Side-chain replacements in a nanobody against a DUF5348 protein

The starting design was a 119-residue nanobody modelled against the strands and loops of a DUF5348 domain-containing protein from Bacillota.

Target sequence: MIVNGVEMKYDPQQDRWVVVMGHREYGLHCGEYFEIWIGKTSIACRLELGNDWYIIMQGARFNLRTQDTYRVKI

Starting nanobody: EVQLVESGGGLVQPGRSLTLSCAASGFGDDNYIMGWYRQAPGKQRELVAAIDDGEPLYADSVKGRFTISRDNAKNSIYLQMNSLRPEDTALYYCARLRSGWDPYTFSYWGQGTQVTVSS

Numbering is sequential along each chain, and residues belong to the binder unless marked as the target's. The structures and outcomes described here were all computed, not measured.

The nanobody engaged the target with its framework as well as its CDR loops. Arg45 and Leu47 formed backbone hydrogen bonds with target Arg61, and Asp60 made a salt bridge to target Arg65. Ile33, Leu47, Leu57 and Leu97 covered a hydrophobic patch comprising target Ile38, Ile43, Met57 and Phe62.

Variant 1. In the model, D53Q with L97T probably lowered affinity. Asp53 in CDR2 had formed a salt bridge with target Lys40, and Leu97 in CDR3 had rested against target Ile43 and Gln58. The replacements removed a charge and some hydrophobic bulk, but no reliable pose emerged to show which mattered. The start remained the running best.

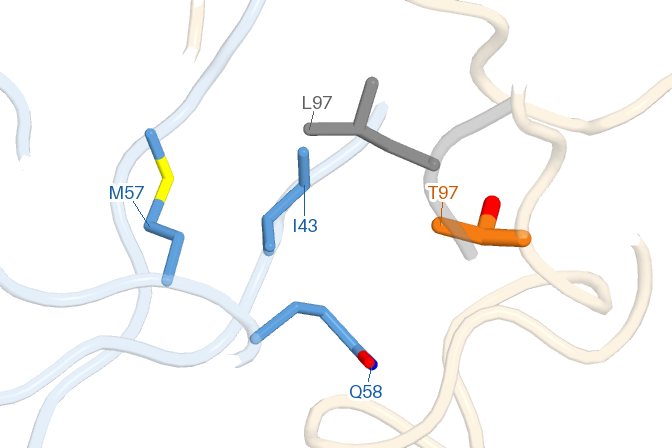
L97T beside target Ile43, Met57 and Gln58, with the old side chain gray, the new one orange and target residues blue. Only one of the repeated predictions is pictured each time, with dashes for its possible hydrogen bonds; the text goes by what most predictions agree on, which may be fewer bonds.

Variant 2. For D52R, L57D and R98D, the predicted outcome was a loss of affinity. Asp52 had hydrogen-bonded to target Lys40 and Thr41, Leu57 had covered target Ile38 and Phe62, and the Arg98 backbone had bonded to target Gln58. The variant could not be placed confidently and was dropped. A positive charge near lysine and a carboxylate on hydrophobic surface were both plausible costs.

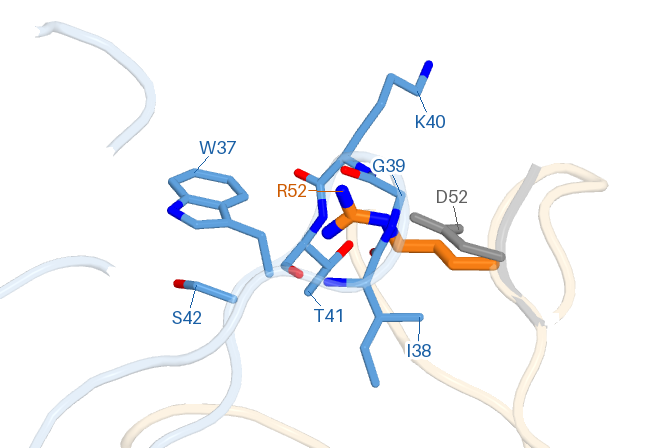
D52R laid onto the earlier pose, near target Gly39, Lys40 and Thr41.

Variant 3. In the modelled complex, D52K, D53R and W101S together were affinity-reducing. Two acidic residues beside target Lys40 became basic, possibly causing repulsion. Serine also removed the ring with which Trp101 had contacted target Tyr33, Phe34, Glu35 and Ala44. The pose was too uncertain to test either explanation, and the start was retained.

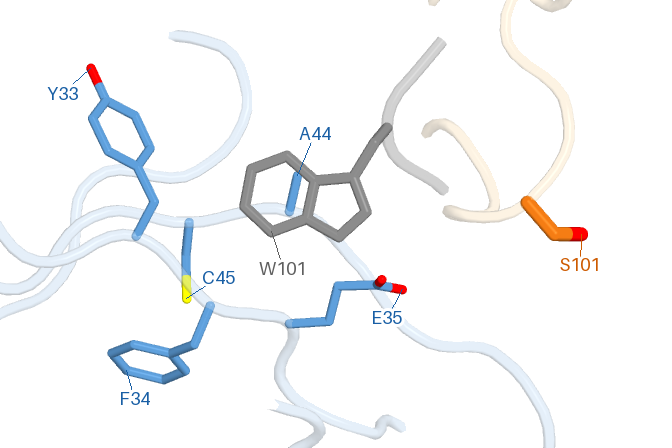
W101S laid onto the earlier pose, near target Tyr33, Phe34, Glu35 and Ala44.

Variant 4. L97N with S99E amounted to a roughly neutral change in predicted binding. Asn97 exchanged leucine's packing for a backbone hydrogen bond to target Gln58, while Arg98 lost its own. Ser99 had grazed target Thr41 and Ser42, whereas Glu99 found no steady partner. New contacts from Tyr37 to target Gln58 and Pro103 to target Ala44 may have compensated. Neither replacement was kept.

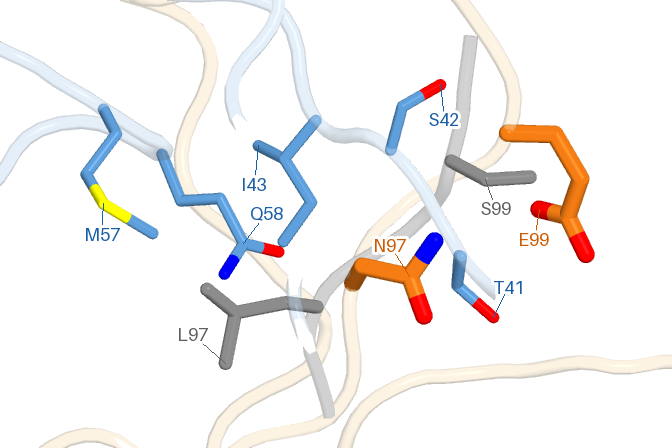
L97N and S99E beside target Thr41, Ser42, Ile43 and Gln58.

Variant 5. According to the model, R98K with S99L probably left affinity about the same. The pose, however, changed. Leu99 lay against target Ile36, Ile38, Phe62 and Tyr70, while Lys98 lost the backbone bond to target Gln58 and only brushed target Trp37. New hydrophobic contacts in a different pose thus brought no net benefit, and the start stayed the running best.

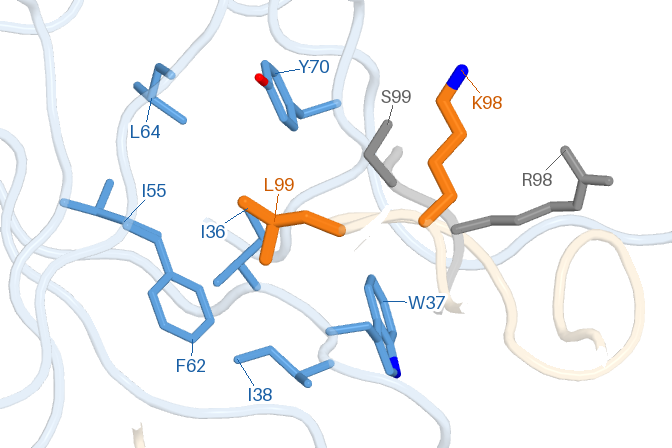
S99L and R98K near target Ile36, Trp37, Ile38 and Phe62, with the old binder laid onto the new pose.

Variant 6. For L57D, R98D and W101L, the prediction was a loss of affinity. No dependable pose showed what became of the old contacts with target Ile38, Phe62, Gln58 and the stretch around target Tyr33. As in variant 2, replacing a packed leucine with aspartate was a plausible cause, though not an isolated one. The set was discarded.

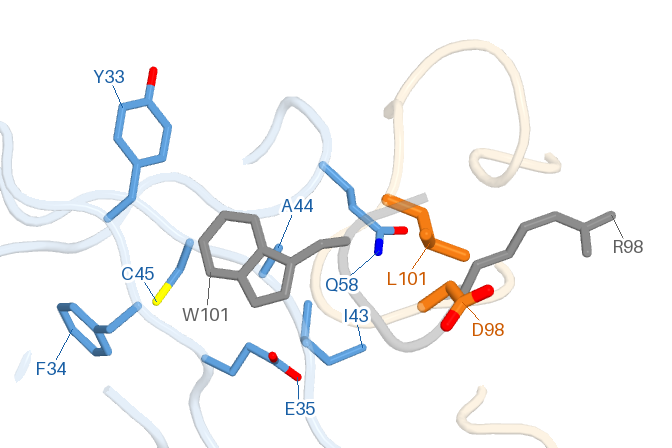
W101L and R98D laid onto the earlier pose, near target Tyr33, Glu35, Ala44 and Gln58.

Variant 7. In the computed complex, R98D with G100S was affinity-enhancing. Asp98 kept the backbone bond to target Gln58, while Ser100 gave up glycine's backbone bond to target Ser42. Asp60 gained backbone pairing with target Asn63, Pro103 met target Ala44, and Asp52 met target Gly39. These gains may have outweighed the loss of the Asp52 bond to target Thr41 and of Trp101 packing against target Tyr33 and Phe34. This became the running best.

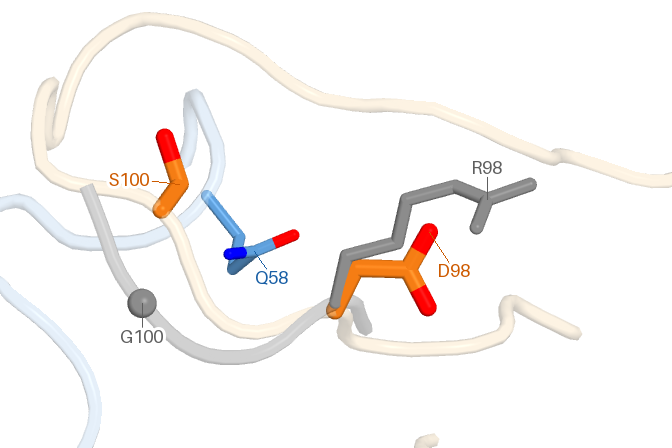
G100S and R98D near target Gln58, with the old binder laid onto the new pose.

Variant 8. L97I with W101L was a predicted upgrade to binding. In the running best, Leu97 had leaned only on target Gln58. Isoleucine also reached target Ile43, perhaps because its branching suited that spot. Trp101 by now only skimmed target Ala44, so the smaller leucine, lightly touching target Ala44 and Gln58, apparently sacrificed little. Both replacements were carried forward.

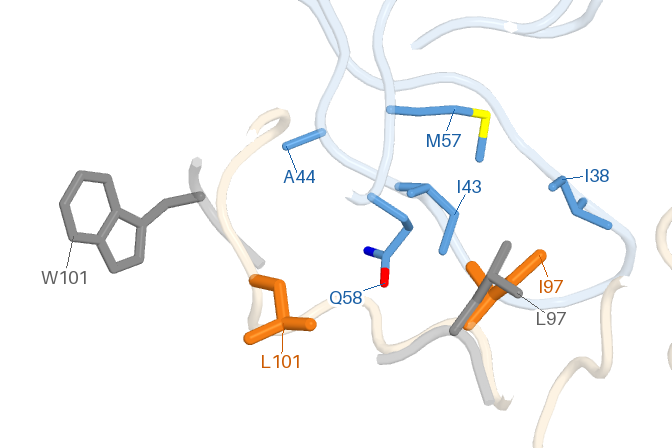
L97I and W101L beside target Ile43, Ala44 and Gln58.

Variant 9. Per the model, Y58K, L101D and Y104K probably did not alter affinity appreciably. Position 58 remained marginal to target Phe62 and Arg65, and neither Asp101 nor Lys104 held a steady contact. Tyr104 had hydrogen-bonded to target Tyr33 and Arg46 and lain against target Ile56. One new bond, from Ser61 to target Asn63, hardly explained why these losses were tolerated. The running best was unchanged.

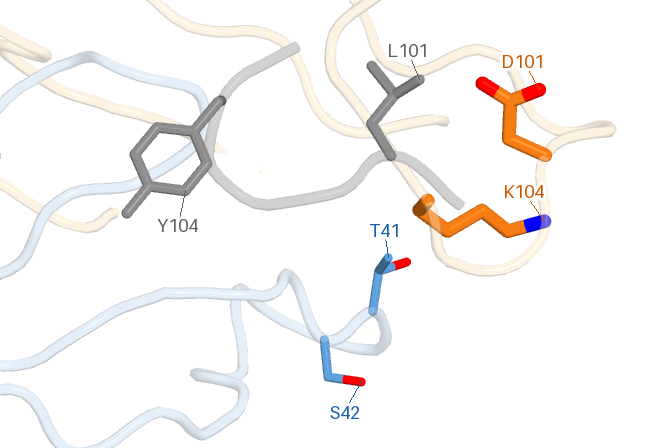
Y104K and L101D with target Thr41 and Ser42, the old binder laid onto the new pose.

Variant 10. For I33L with E55I, the computed outcome was a loss of affinity. Leu33 in CDR1 retained target Ile38 and Thr41 but lost target Ile43. Ile55, replacing a glutamate without steady contacts, merely grazed target Gly39 and presumably buried little of its hydrophobic surface. Asp52 gained bonds to target Thr41, but Arg45 and Glu46 lost theirs to target Gly59 and Asn63. The pair was set aside.

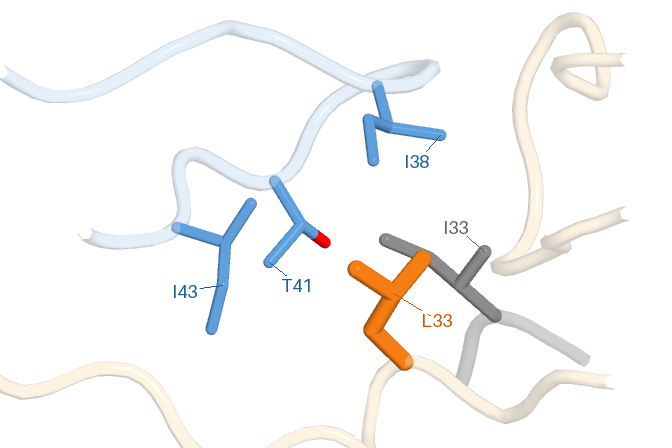
I33L beside target Ile38, Thr41 and Ile43.

Variant 11. In the modelled complex, P103V was an affinity-enhancing change. Like proline, valine nestled against target Tyr33, Ala44, Cys45 and Ile56 and made backbone bonds with target Gln58 and Gly59. Nearby, Ile97 shifted from target Gln58 to target Met57. The credit belonged to this single replacement, although such similar contacts did not explain it; valine may have fitted more closely or relaxed the backbone. It joined the running best.

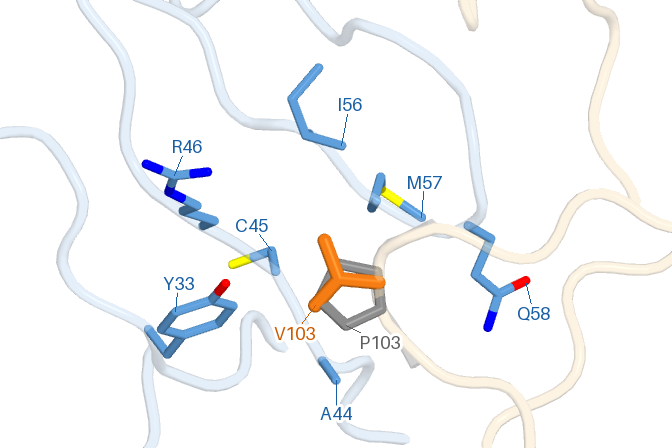
P103V beside target Tyr33, Ala44, Cys45 and Ile56.

Variant 12. I33L, D53Q and S107N together represented a predicted upgrade to binding. Here Leu33 kept all of isoleucine's partners, target Ile38, Thr41 and Ile43. Gln53 gave up what had become a faint contact with target Lys40, and position 107 had no steady partner before or after. The contacts did not account for the gain. All three replacements were carried forward.

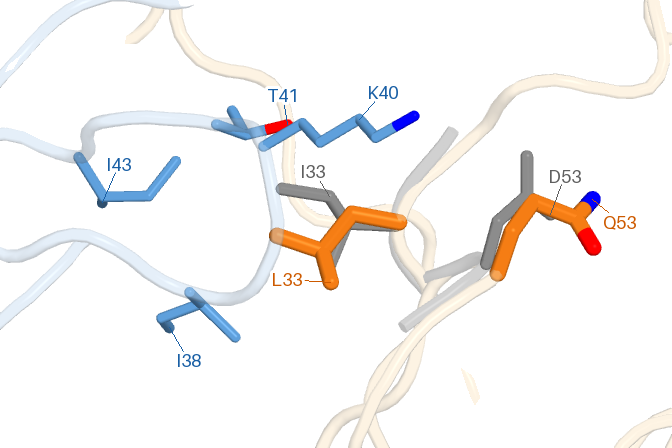
I33L and D53Q beside target Ile38, Lys40, Thr41 and Ile43.

Variant 13. In the model, L33F with L57D probably lowered affinity sharply. Both leucines had touched target Ile38, with Leu57 also covering target Phe62 and Tyr70. Phenylalanine may have crowded this patch, and aspartate would be costly to bury there, but no trustworthy pose was available to confirm either idea. The variant was rejected.

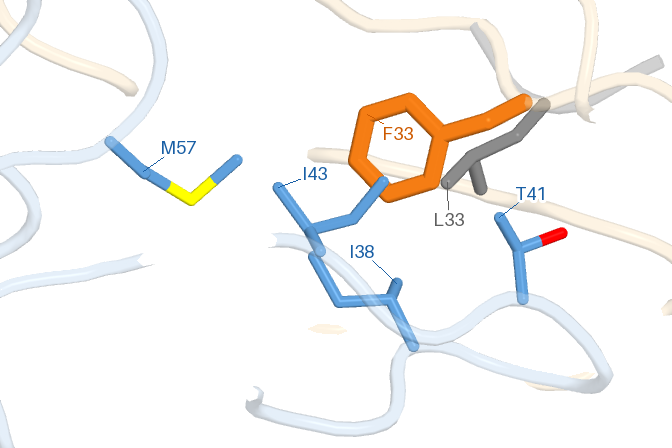
L33F laid onto the earlier pose, near target Ile38, Thr41, Ile43 and Met57.

Variant 14. For A59V with D98T, the predicted outcome was a large loss of affinity. Ala59 had sat against target Phe62, where a branched side chain may not have fitted, and the Asp98 backbone had bonded to target Gln58. The new pose was uncertain and the two effects could not be separated. Neither replacement was kept.

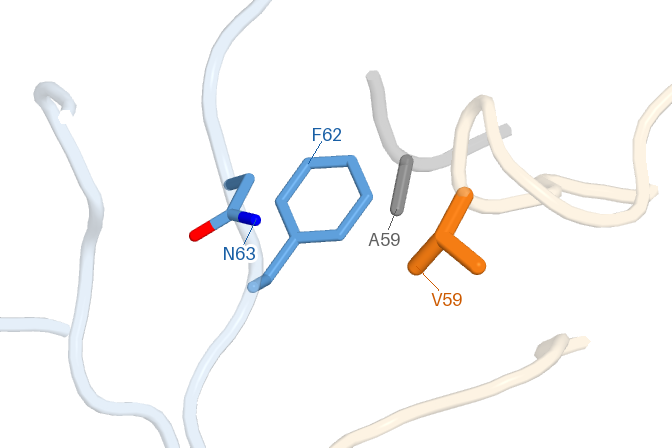
A59V beside target Phe62 and Asn63.

Variant 15. In the computed complex, D98T with S99Q was strongly affinity-reducing. Thr98 preserved the backbone bond to target Gln58, and Gln99 settled against target Thr41, which serine had only brushed. However, Arg45 lost its contacts with target Gly59 and Ala60, and Asp60 its packing against target Asn63. The loop changes may therefore have disturbed the seating of the framework. The running best stood.

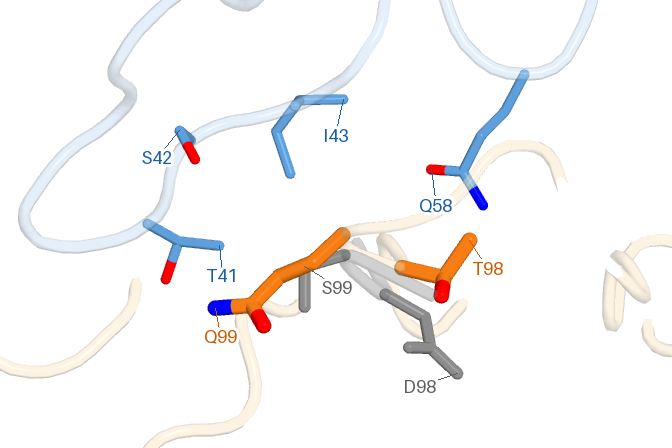
S99Q and D98T beside target Thr41, Ser42, Ile43 and Gln58.

Variant 16. D98N with Y104F amounted to a severe downgrade in predicted binding. Asn98 lost the backbone bond to target Gln58. Phe104, lacking tyrosine's hydroxyl, made no bonds to target Tyr33 or Arg46, and packing by Leu101 and Val103 also diminished. Since variant 9 had tolerated losing Tyr104, suspicion fell more on position 98, though the backgrounds differed. The pair was dropped.

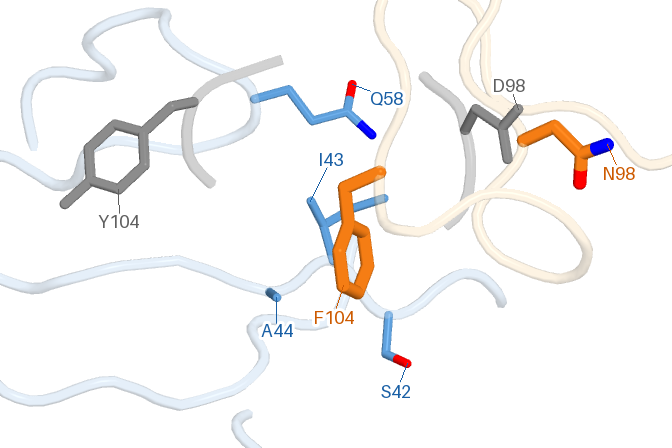
Y104F and D98N near target Ser42, Ile43, Ala44 and Gln58, with the old binder laid onto the new pose.

Variant 17. According to the model, V103A with F106E probably lowered affinity greatly. Ala103 kept its backbone bonds but no longer reached target Ala44 or Ile56, suggesting an underfilled site. Glu106, like phenylalanine, only skirted target Gln58 and Gly59. Asn107 gained a bond to target Gln58, but Arg45 and Asp60 lost contacts. The variant was not adopted.

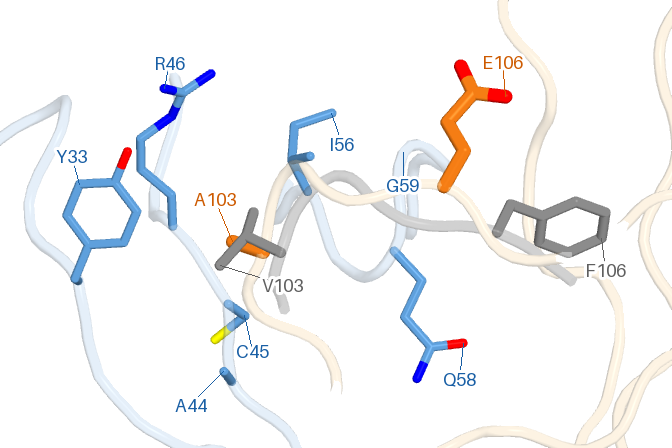
V103A and F106E beside target Tyr33, Ala44, Ile56, Gln58 and Gly59.

The overall best was variant 12, carrying I33L, D53Q, L97I, R98D, G100S, W101L, P103V and S107N. It had a confidently modelled interface and was predicted to bind far better than the start.

Final nanobody: EVQLVESGGGLVQPGRSLTLSCAASGFGDDNYLMGWYRQAPGKQRELVAAIDQGEPLYADSVKGRFTISRDNAKNSIYLQMNSLRPEDTALYYCARIDSSLDVYTFNYWGQGTQVTVSS

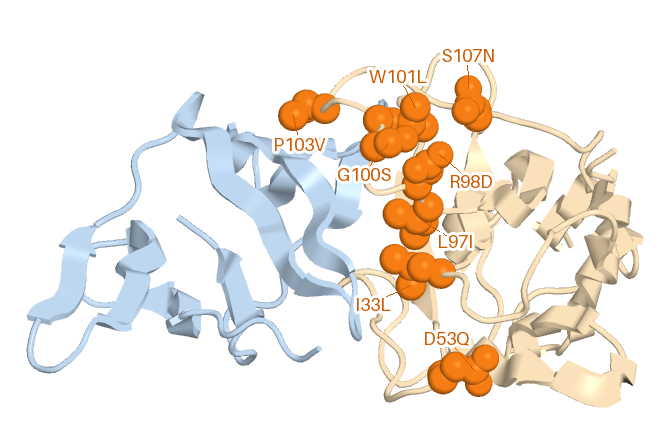
The final complex, with the target pale blue, the binder pale orange and side chains that differ from the start as orange spheres.

Against this target, the predictions favored aliphatic side chains at binder positions 33, 47, 57 and 97, covering target Ile38, Ile43, Met57 and Phe62. Valine at 103, against target Tyr33, Ala44, Cys45 and Ile56, was the only replacement shown to help on its own. Around this packing, the preferred design paired the backbones of Arg45, Leu47, Asp60 and Val103 with the target segment from Gln58 to Asn63. It also kept the Asp60 salt bridge to target Arg65 and hydrogen bonds from Glu46, Asp52 and Tyr104. Aspartate appeared preferable at 98, since every variant that removed it fared far worse, whereas Asp53 and Trp101 were dispensable.

The changes to avoid, all inferred from combined replacements, were a positive charge at 52, aspartate at 57, extra bulk at 33 or 59, a smaller side chain at 103, and CDR3 changes that loosened the framework's contacts.